# Reading a nanobody interface, mutation by mutation

The target is a C-type lysozyme inhibitor domain-containing protein from Gammaproteobacteria: MADEVTHTQYACDDSKTLDVVYIGDYAVIQQMDELIPMKRAVSGSGMRYVPLNKDYIYELWGKGSNMNLSTYDGKKNEDILSNCKP

The starting binder is a nanobody: EVQLVESGGGLVQPGGSLTLSCAASGFTVSSDPMAWYRQAPGKKRELVAYIRISGIAKYMDSVKGRFTISRDNAKNSVYLQMNSLRAEDTAVYYCAKHELIEDGDDYTSLIYWGQGTLVTVSS

Backbone model:
Amino acid sequence: MADEVTHTQYACDDSKTLDVVYIGDYAVIQQMDELIPMKRAVSGSGMRYVPLNKDYIYELWGKGSNMNLSTYDGKKNEDILSNCKP
Amino acid sequence: EVQLVESGGGLVQPGGSLTLSCAASGFTVSSDPMAWYRQAPGKKRELVAYIRISGIAKYMDSVKGRFTISRDNAKNSVYLQMNSLRAEDTAVYYCAKHELIEDGDDYTSLIYWGQGTLVTVSS
């Protein structure tokens, strides 16, 4: 049968929202009027999702109840949405 | 070696226009997503626009209808056409190359930055 499917709307800093649909080890987000399919990736602590292919530039990551959306930079995080809570 | 060199910044009046250019070397601009970011004084650097490998362009809400990102594969360059400029568009603008590296089950997201070009919108 199919994996569990959930939709979570997060409240983020600056009165912004983030909608995520979780499908097993996958996630879909909406950003800049496009749906971006993502896949769970290896992370040392918490959750990390990366795009399914390199045509997209986002990374979704979180620890505990907080989620963040960024265009990841190994030296400096370029957060788009911060402190996103369900 | 990846290099990104921005040009075209300057002083412009509100309502004016500027075209920013980003000359790329060490890679082909159509091979990876390319973006423009900006950083205003005292603020975090923010994503302004990006162009996907497919050629689809996306924009932050505050610049939609005023800014256009494009690329010219023959010149290996990326452009940002900025129209109807406002004081809040004052910032250093950075060209960026995004890269997603897959190594087995590990993924690394990298950004290569240019040195930036200053845009000042003032009377």
């Amino acid at each position: 049968m199919a994996d569990e499917v959930t939709h979570t709307q997060y409240a983020c800093d600056d009165s912004k929202t983030l909608d995520v649909v979780y499908i097993g080890d996958y996630a879909v987000i909406q950003q800049m009027d496009e749906l971006i399919p993502m896949k769970r990736a290896v992370s040392g602590s918490g959750m990390r999702y990366v795009p399914l292919n390199k045509d997209y530039i986002y990374e979704l990551w979180g620890k505990g109840s907080n989620m963040n959306l960024s265009t990841y930079d190994g030296k400096k995080n370029e957060d788009i949405l911060s402190n996103c809570k369900p | 070696e990846v290099q990104l060199v921005e040009s075209g910044g300057g002083l412009v009046q509100p309502g004016g226009s500027l075209t920013l250019s980003c000359a790329a070397s060490g890679f082909t601009v159509s091979s990876d997503p390319m973006a423009w970011y900006r950083q205003a004084p005292g603020k975090k650097r923010e994503l302004v626009a990006y162009i996907r490998i497919s050629g689809i362009a996306k924009y932050m809400d505050s610049v939609k209808g005023r800014f256009t990102i494009s690329r010219d594969n023959a010149k290996n360059s990326v452009y940002l056409q900025m129209n109807s400029l406002r004081a809040e568009d004052t910032a250093v603008y950075y060209c960026a190359k995004h890269e997603l590296i897959e190594d087995g089950d590990d993924y690394t997201s990298l950004i290569y930055w240019g040195q930036g070009t200053l845009v000042t919108v003032s009377s």

The site spans target strands and loops. The binder's CDR1 and CDR2 meet the target loop from K54 to Y58, CDR2 also reaches target M32 and E34, and CDR3 extends over strands bearing target V50, E59 and Y72. Numbering is sequential along each chain and follows no antibody scheme.

All structures and outcomes here are computed predictions, untested by experiment. Each mutant is made from the baseline, the best design so far, and compared with it.

## 1. P33A and R52Y

What happens when the binder takes P33A in CDR1 and R52Y in CDR2?

Result: Predicted binding is greatly reduced. P33 rests against target K54, D55 and I57, while R52 forms salt bridges with target E34 and D55. The mutant cannot be placed reliably, and this pair alone cannot apportion the blame.

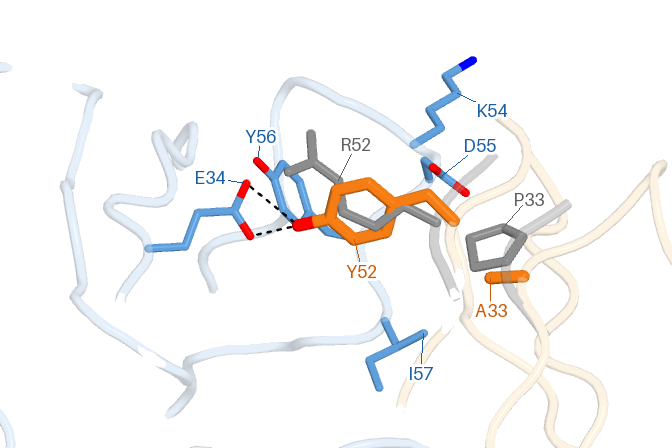
P33A and R52Y near target E34 and K54 to I57, with old side chains gray, new ones orange and target residues blue. Here and below, any dashes link polar atoms that lie close in one sampled model; the text follows the consensus of the predictions, so the two can differ.

## 2. H98V

How does H98V, a small hydrophobic substitution in CDR3, fare?

Result: It is predicted to bind worse. H98 lies against target I57 and T71. Valine may be too short to do likewise, but there is no dependable structure to check.

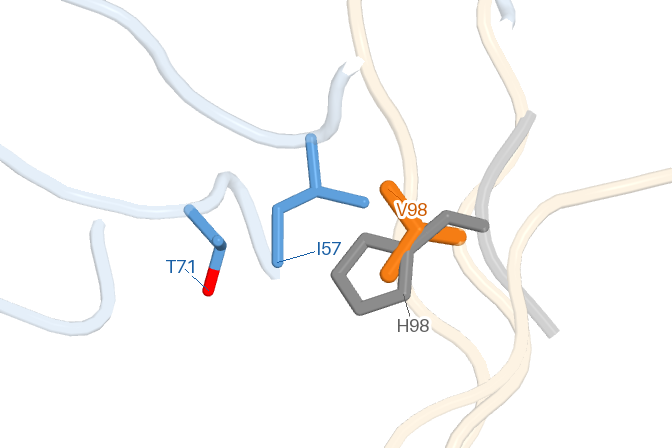
H98V beside target I57 and T71.

## 3. Y59I and D106Y

What follows from Y59I in CDR2 together with D106Y in CDR3?

Result: Predicted binding is essentially unchanged, and the baseline stays. Either residue at binder position 59 only grazes target M32. Y106 sits more snugly against target V42 than aspartate does, while contacts elsewhere are both gained and lost.

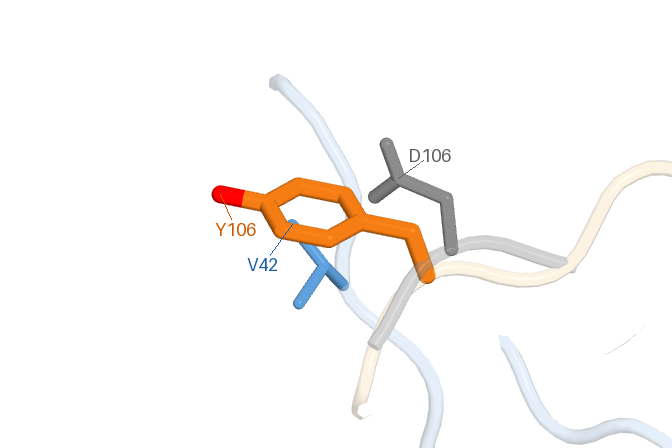
D106Y beside target V42.

## 4. Y50V and D106W

Where does pairing Y50V in CDR2 with D106W in CDR3 lead?

Result: The mutant is inferior by the score. Y50 touches target M32, I57 and Y58 and hydrogen-bonds to E34; valine keeps only the I57 contact. W106 packs against target V42. Losing the tyrosine's reach is a plausible cause, though neither mutation is isolated.

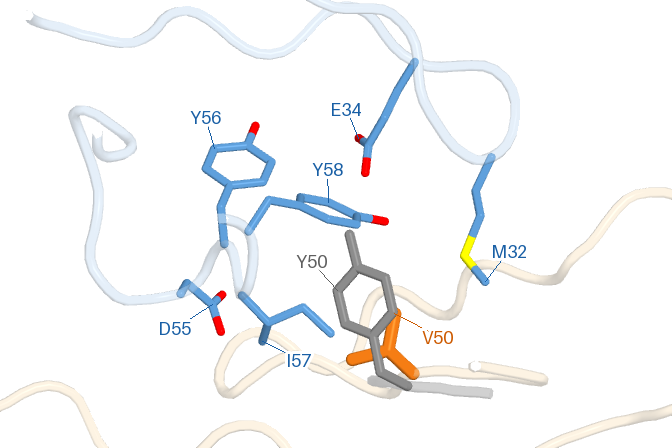
Y50V among target M32, E34, I57 and Y58.

## 5. Y107F

What does removing a CDR3 hydroxyl with Y107F do?

Result: Predicted binding is reduced. The ring still meets target A41 and V50, but the hydrogen bond to target K39 disappears. That bond seems to be worth more than the new salt bridge between binder D106 and target R48.

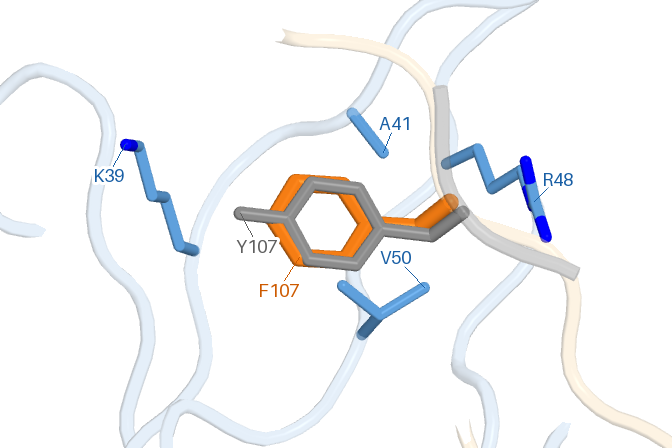
Y107F with target K39, A41, R48 and V50.

## 6. P33N

How does CDR1 respond to P33N?

Result: The mutant comes out far behind in the prediction. No reliable arrangement emerges. Proline probably offers both a nonpolar surface for target K54, D55 and I57 and a restrained backbone, which asparagine cannot match.

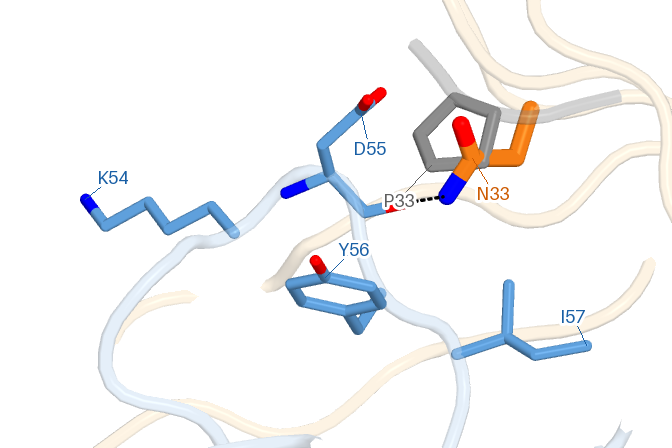
P33N beside target K54 to I57.

## 7. K58R and S109F

What comes of combining K58R in CDR2 with S109F in CDR3?

Result: This mutant is superior by the score and becomes the baseline. R58 keeps lysine's packing against target M32 and E34 and adds a salt bridge to E34. F109 trades serine's hydrogen bond to target E59 for wider packing over V50, P51, Y58, E59 and Y72, plus a main-chain hydrogen bond with target D73. Either mutation, or both, could account for the gain.

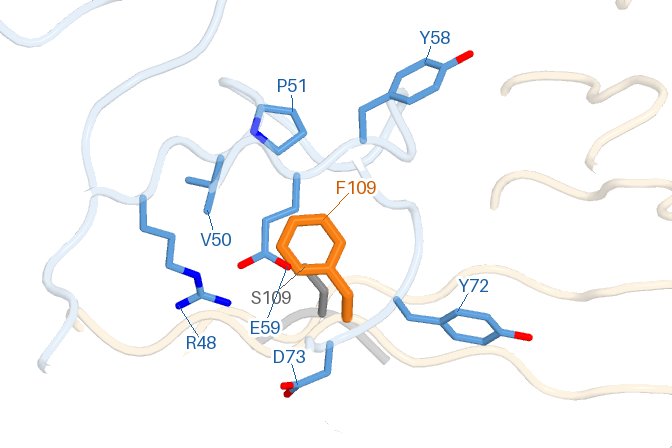
S109F among target V50, P51, Y58, E59, Y72 and D73.

## 8. H98F

What if H98F exchanges one ring for another in CDR3?

Result: It is predicted to bind far worse. F98 still touches target I57 and T71, yet hydrogen bonds vanish between binder S54 and target D55, and between binder Y107 and target K39. The larger, nonpolar ring may shift how the binder sits.

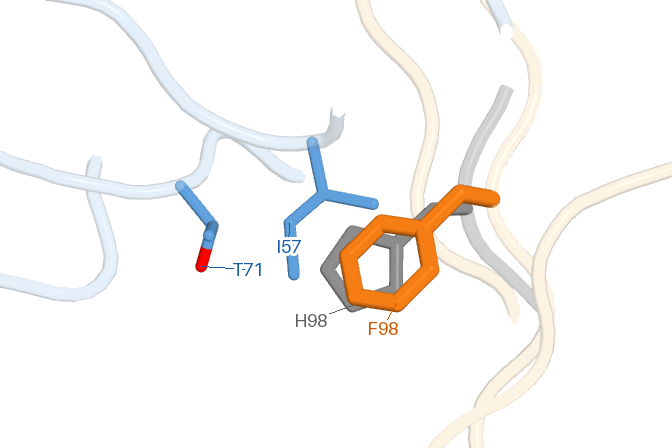
H98F beside target I57 and T71.

## 9. R52Y

How does the CDR2 mutation R52Y behave alone?

Result: Predicted binding is sharply reduced. Tyrosine keeps the packing against target D55 and Y56, but a hydrogen bond to target E34 replaces both salt bridges, and the hydrogen bond to Y56 goes. Binder S54 also releases target D55. This acidic patch appears to need a positive partner.

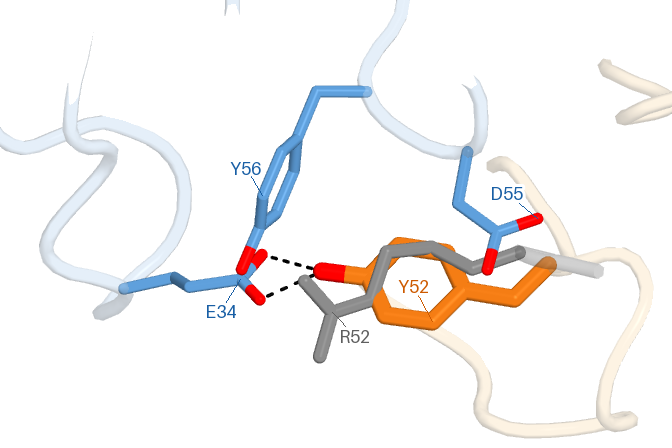
R52Y with target E34, D55 and Y56.

## 10. R52F

What about R52F at the same position?

Result: The mutant is far inferior by the score. Its placement is uncertain, but phenylalanine has neither charge nor a hydrogen-bond donor for target E34 and D55, a likely reason.

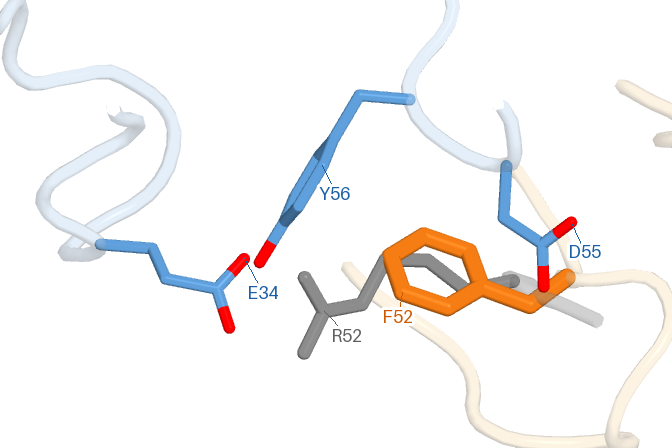
R52F with target E34, D55 and Y56.

## 11. R52K

How does lysine compare with arginine in R52K?

Result: The two come out about level in the prediction, and the baseline keeps R52. Lysine retains the salt bridge to target E34 and the packing against D55 and Y56, without the D55 bridge or the Y56 hydrogen bond. Positive charge therefore seems to count more than arginine's full network.

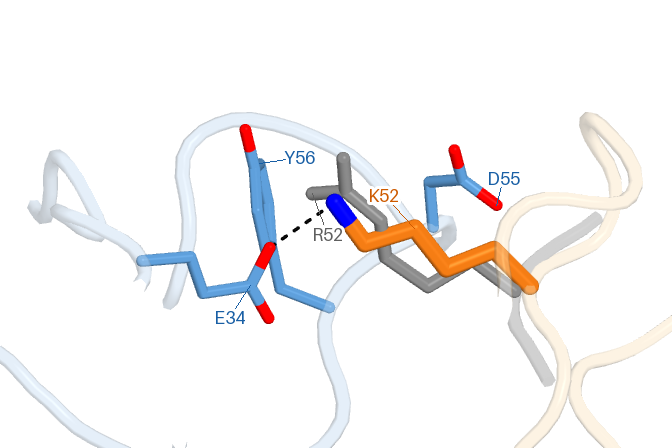
R52K with target E34, D55 and Y56.

## 12. R52K and Y107R

What happens when R52K is joined by Y107R in CDR3?

Result: The pair is predicted to bind much worse. R107 hydrogen-bonds to the backbone of target P51 and L52, but loses target K39 and A41. Since R52K alone is neutral, Y107R is the likelier cause, perhaps because a positive side chain is ill suited to the area around target K39 and R48.

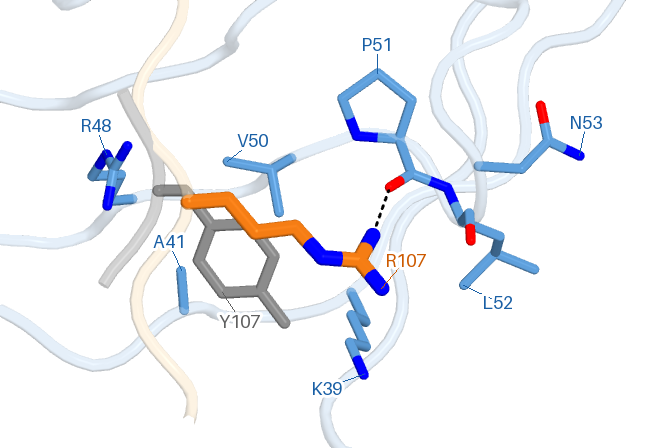
Y107R among target K39, A41, R48, V50, P51 and L52.

## 13. L100H

What is the effect of L100H in CDR3?

Result: It comes out behind in the prediction. Both side chains lean on target K54. Elsewhere, binder D32 gains a salt bridge to K54 and binder F109 loses target Y58. These contacts offer no clear explanation.

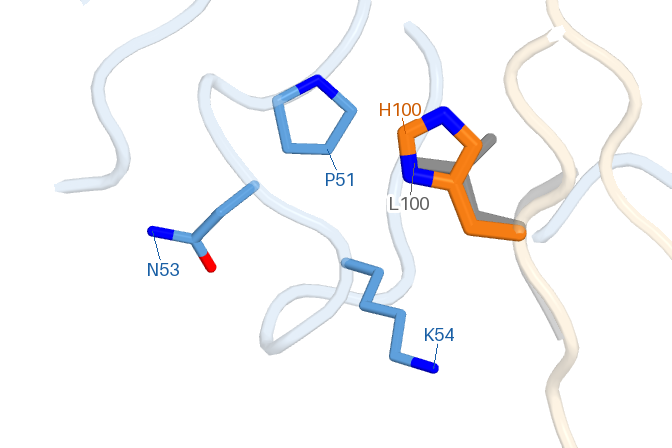
L100H beside target P51, N53 and K54.

## 14. F109V

What does shrinking a CDR3 side chain with F109V bring?

Result: Predicted binding is improved, and this becomes the baseline. Valine keeps target V50, P51 and E59 while giving up packing against Y58 and Y72. Backbone hydrogen bonding now involves target T71 and Y72 instead of D73, and binder L100 gains target P51 and N53. The smaller residue may let CDR3 settle closer.

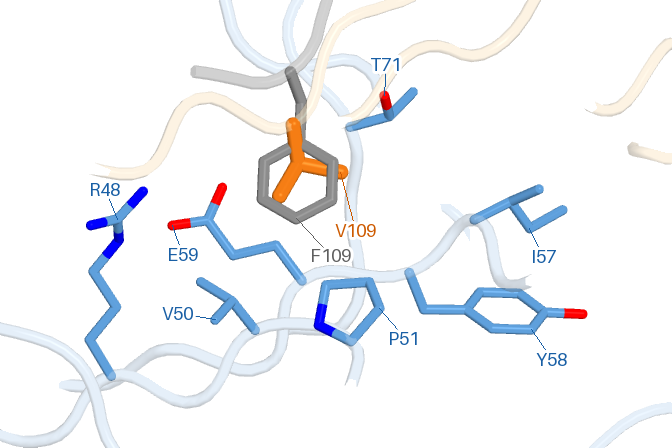
F109V among target V50, P51, Y58, E59 and T71.

## 15. L100D

How does CDR3 take the negative charge of L100D?

Result: The mutant falls far behind in the prediction. Leucine now lies against target P51, N53 and K54, whereas aspartate yields no trustworthy complex. Burying a carboxylate here is probably costly, even near a lysine.

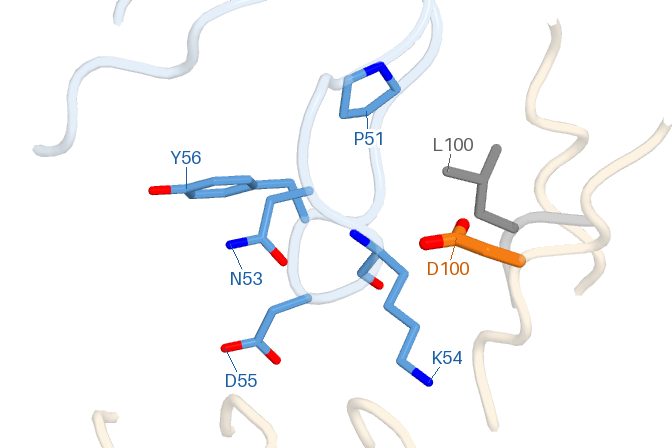
L100D near target P51, N53, K54 and D55.

## 16. I53T

What changes when I53T puts a hydroxyl into CDR2?

Result: Predicted binding is strongly reduced. Threonine adds a hydrogen bond to target D55 but stops touching target K54. Meanwhile D55 loses its salt bridge with binder R52 and its hydrogen bonds with binder S54. Isoleucine's bulk may keep the two loops aligned.

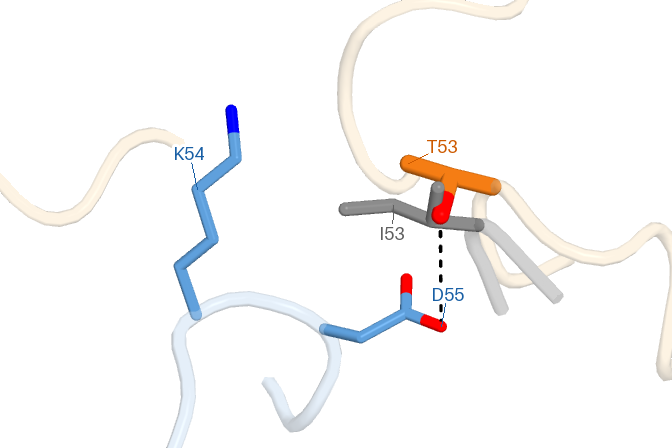
I53T beside target K54 and D55.

## 17. H98F

How does H98F fare with V109 now in CDR3?

Result: It is again far inferior by the score, this time without a credible placement. With valine also behind at position 98, histidine's size and polarity seem well matched to target I57 and T71.

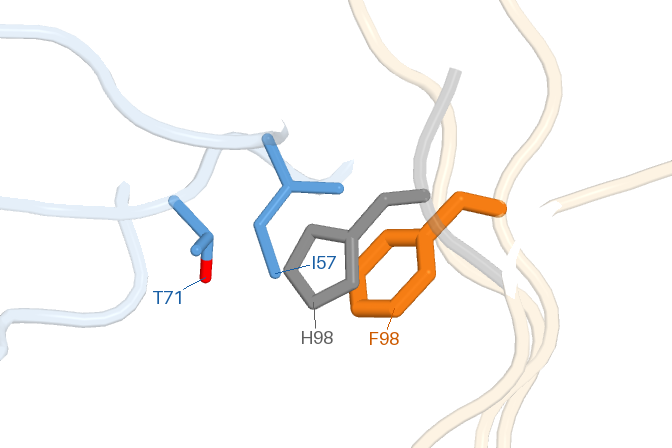
H98F with target I57 and T71.

## The resulting design

The best design is mutant 14: EVQLVESGGGLVQPGGSLTLSCAASGFTVSSDPMAWYRQAPGKKRELVAYIRISGIARYMDSVKGRFTISRDNAKNSVYLQMNSLRAEDTAVYYCAKHELIEDGDDYTVLIYWGQGTLVTVSS

It differs from the start by K58R and S109V and comes out far ahead of it in the prediction, although the modelled interface is only moderately confident.

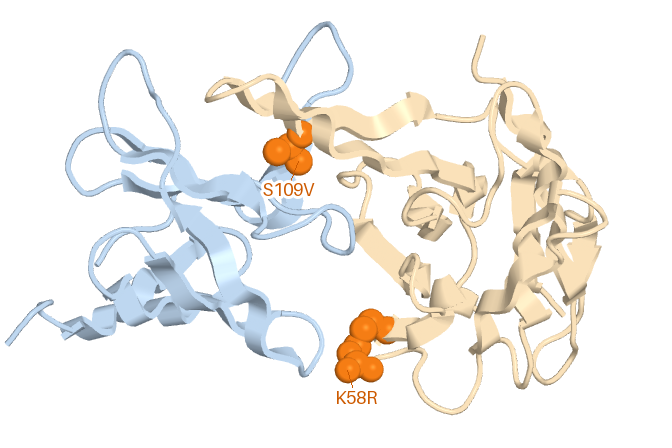
The whole final complex, with the target pale blue, the binder pale orange and the side chains that differ from the start as orange spheres.

## What this target wants

In CDR2, the predictions favor a positive residue at binder position 52, arginine or lysine, facing target E34 and D55. They favor P33 and I53 against the target's K54 and D55 loop. Binder Y50 and R58 both engage target M32 and E34, though their support comes only from paired mutations.

In CDR3, the predictions favor histidine at 98, leucine at 100, tyrosine at 107 with its hydroxyl toward target K39, and compact valine over phenylalanine at 109. Binder positions 59 and 106 look more permissive.

The changes to avoid, by these predictions, are neutral aromatics at 52, asparagine at 33, valine or phenylalanine at 98, phenylalanine or especially arginine at 107, and polar replacements for I53 or L100.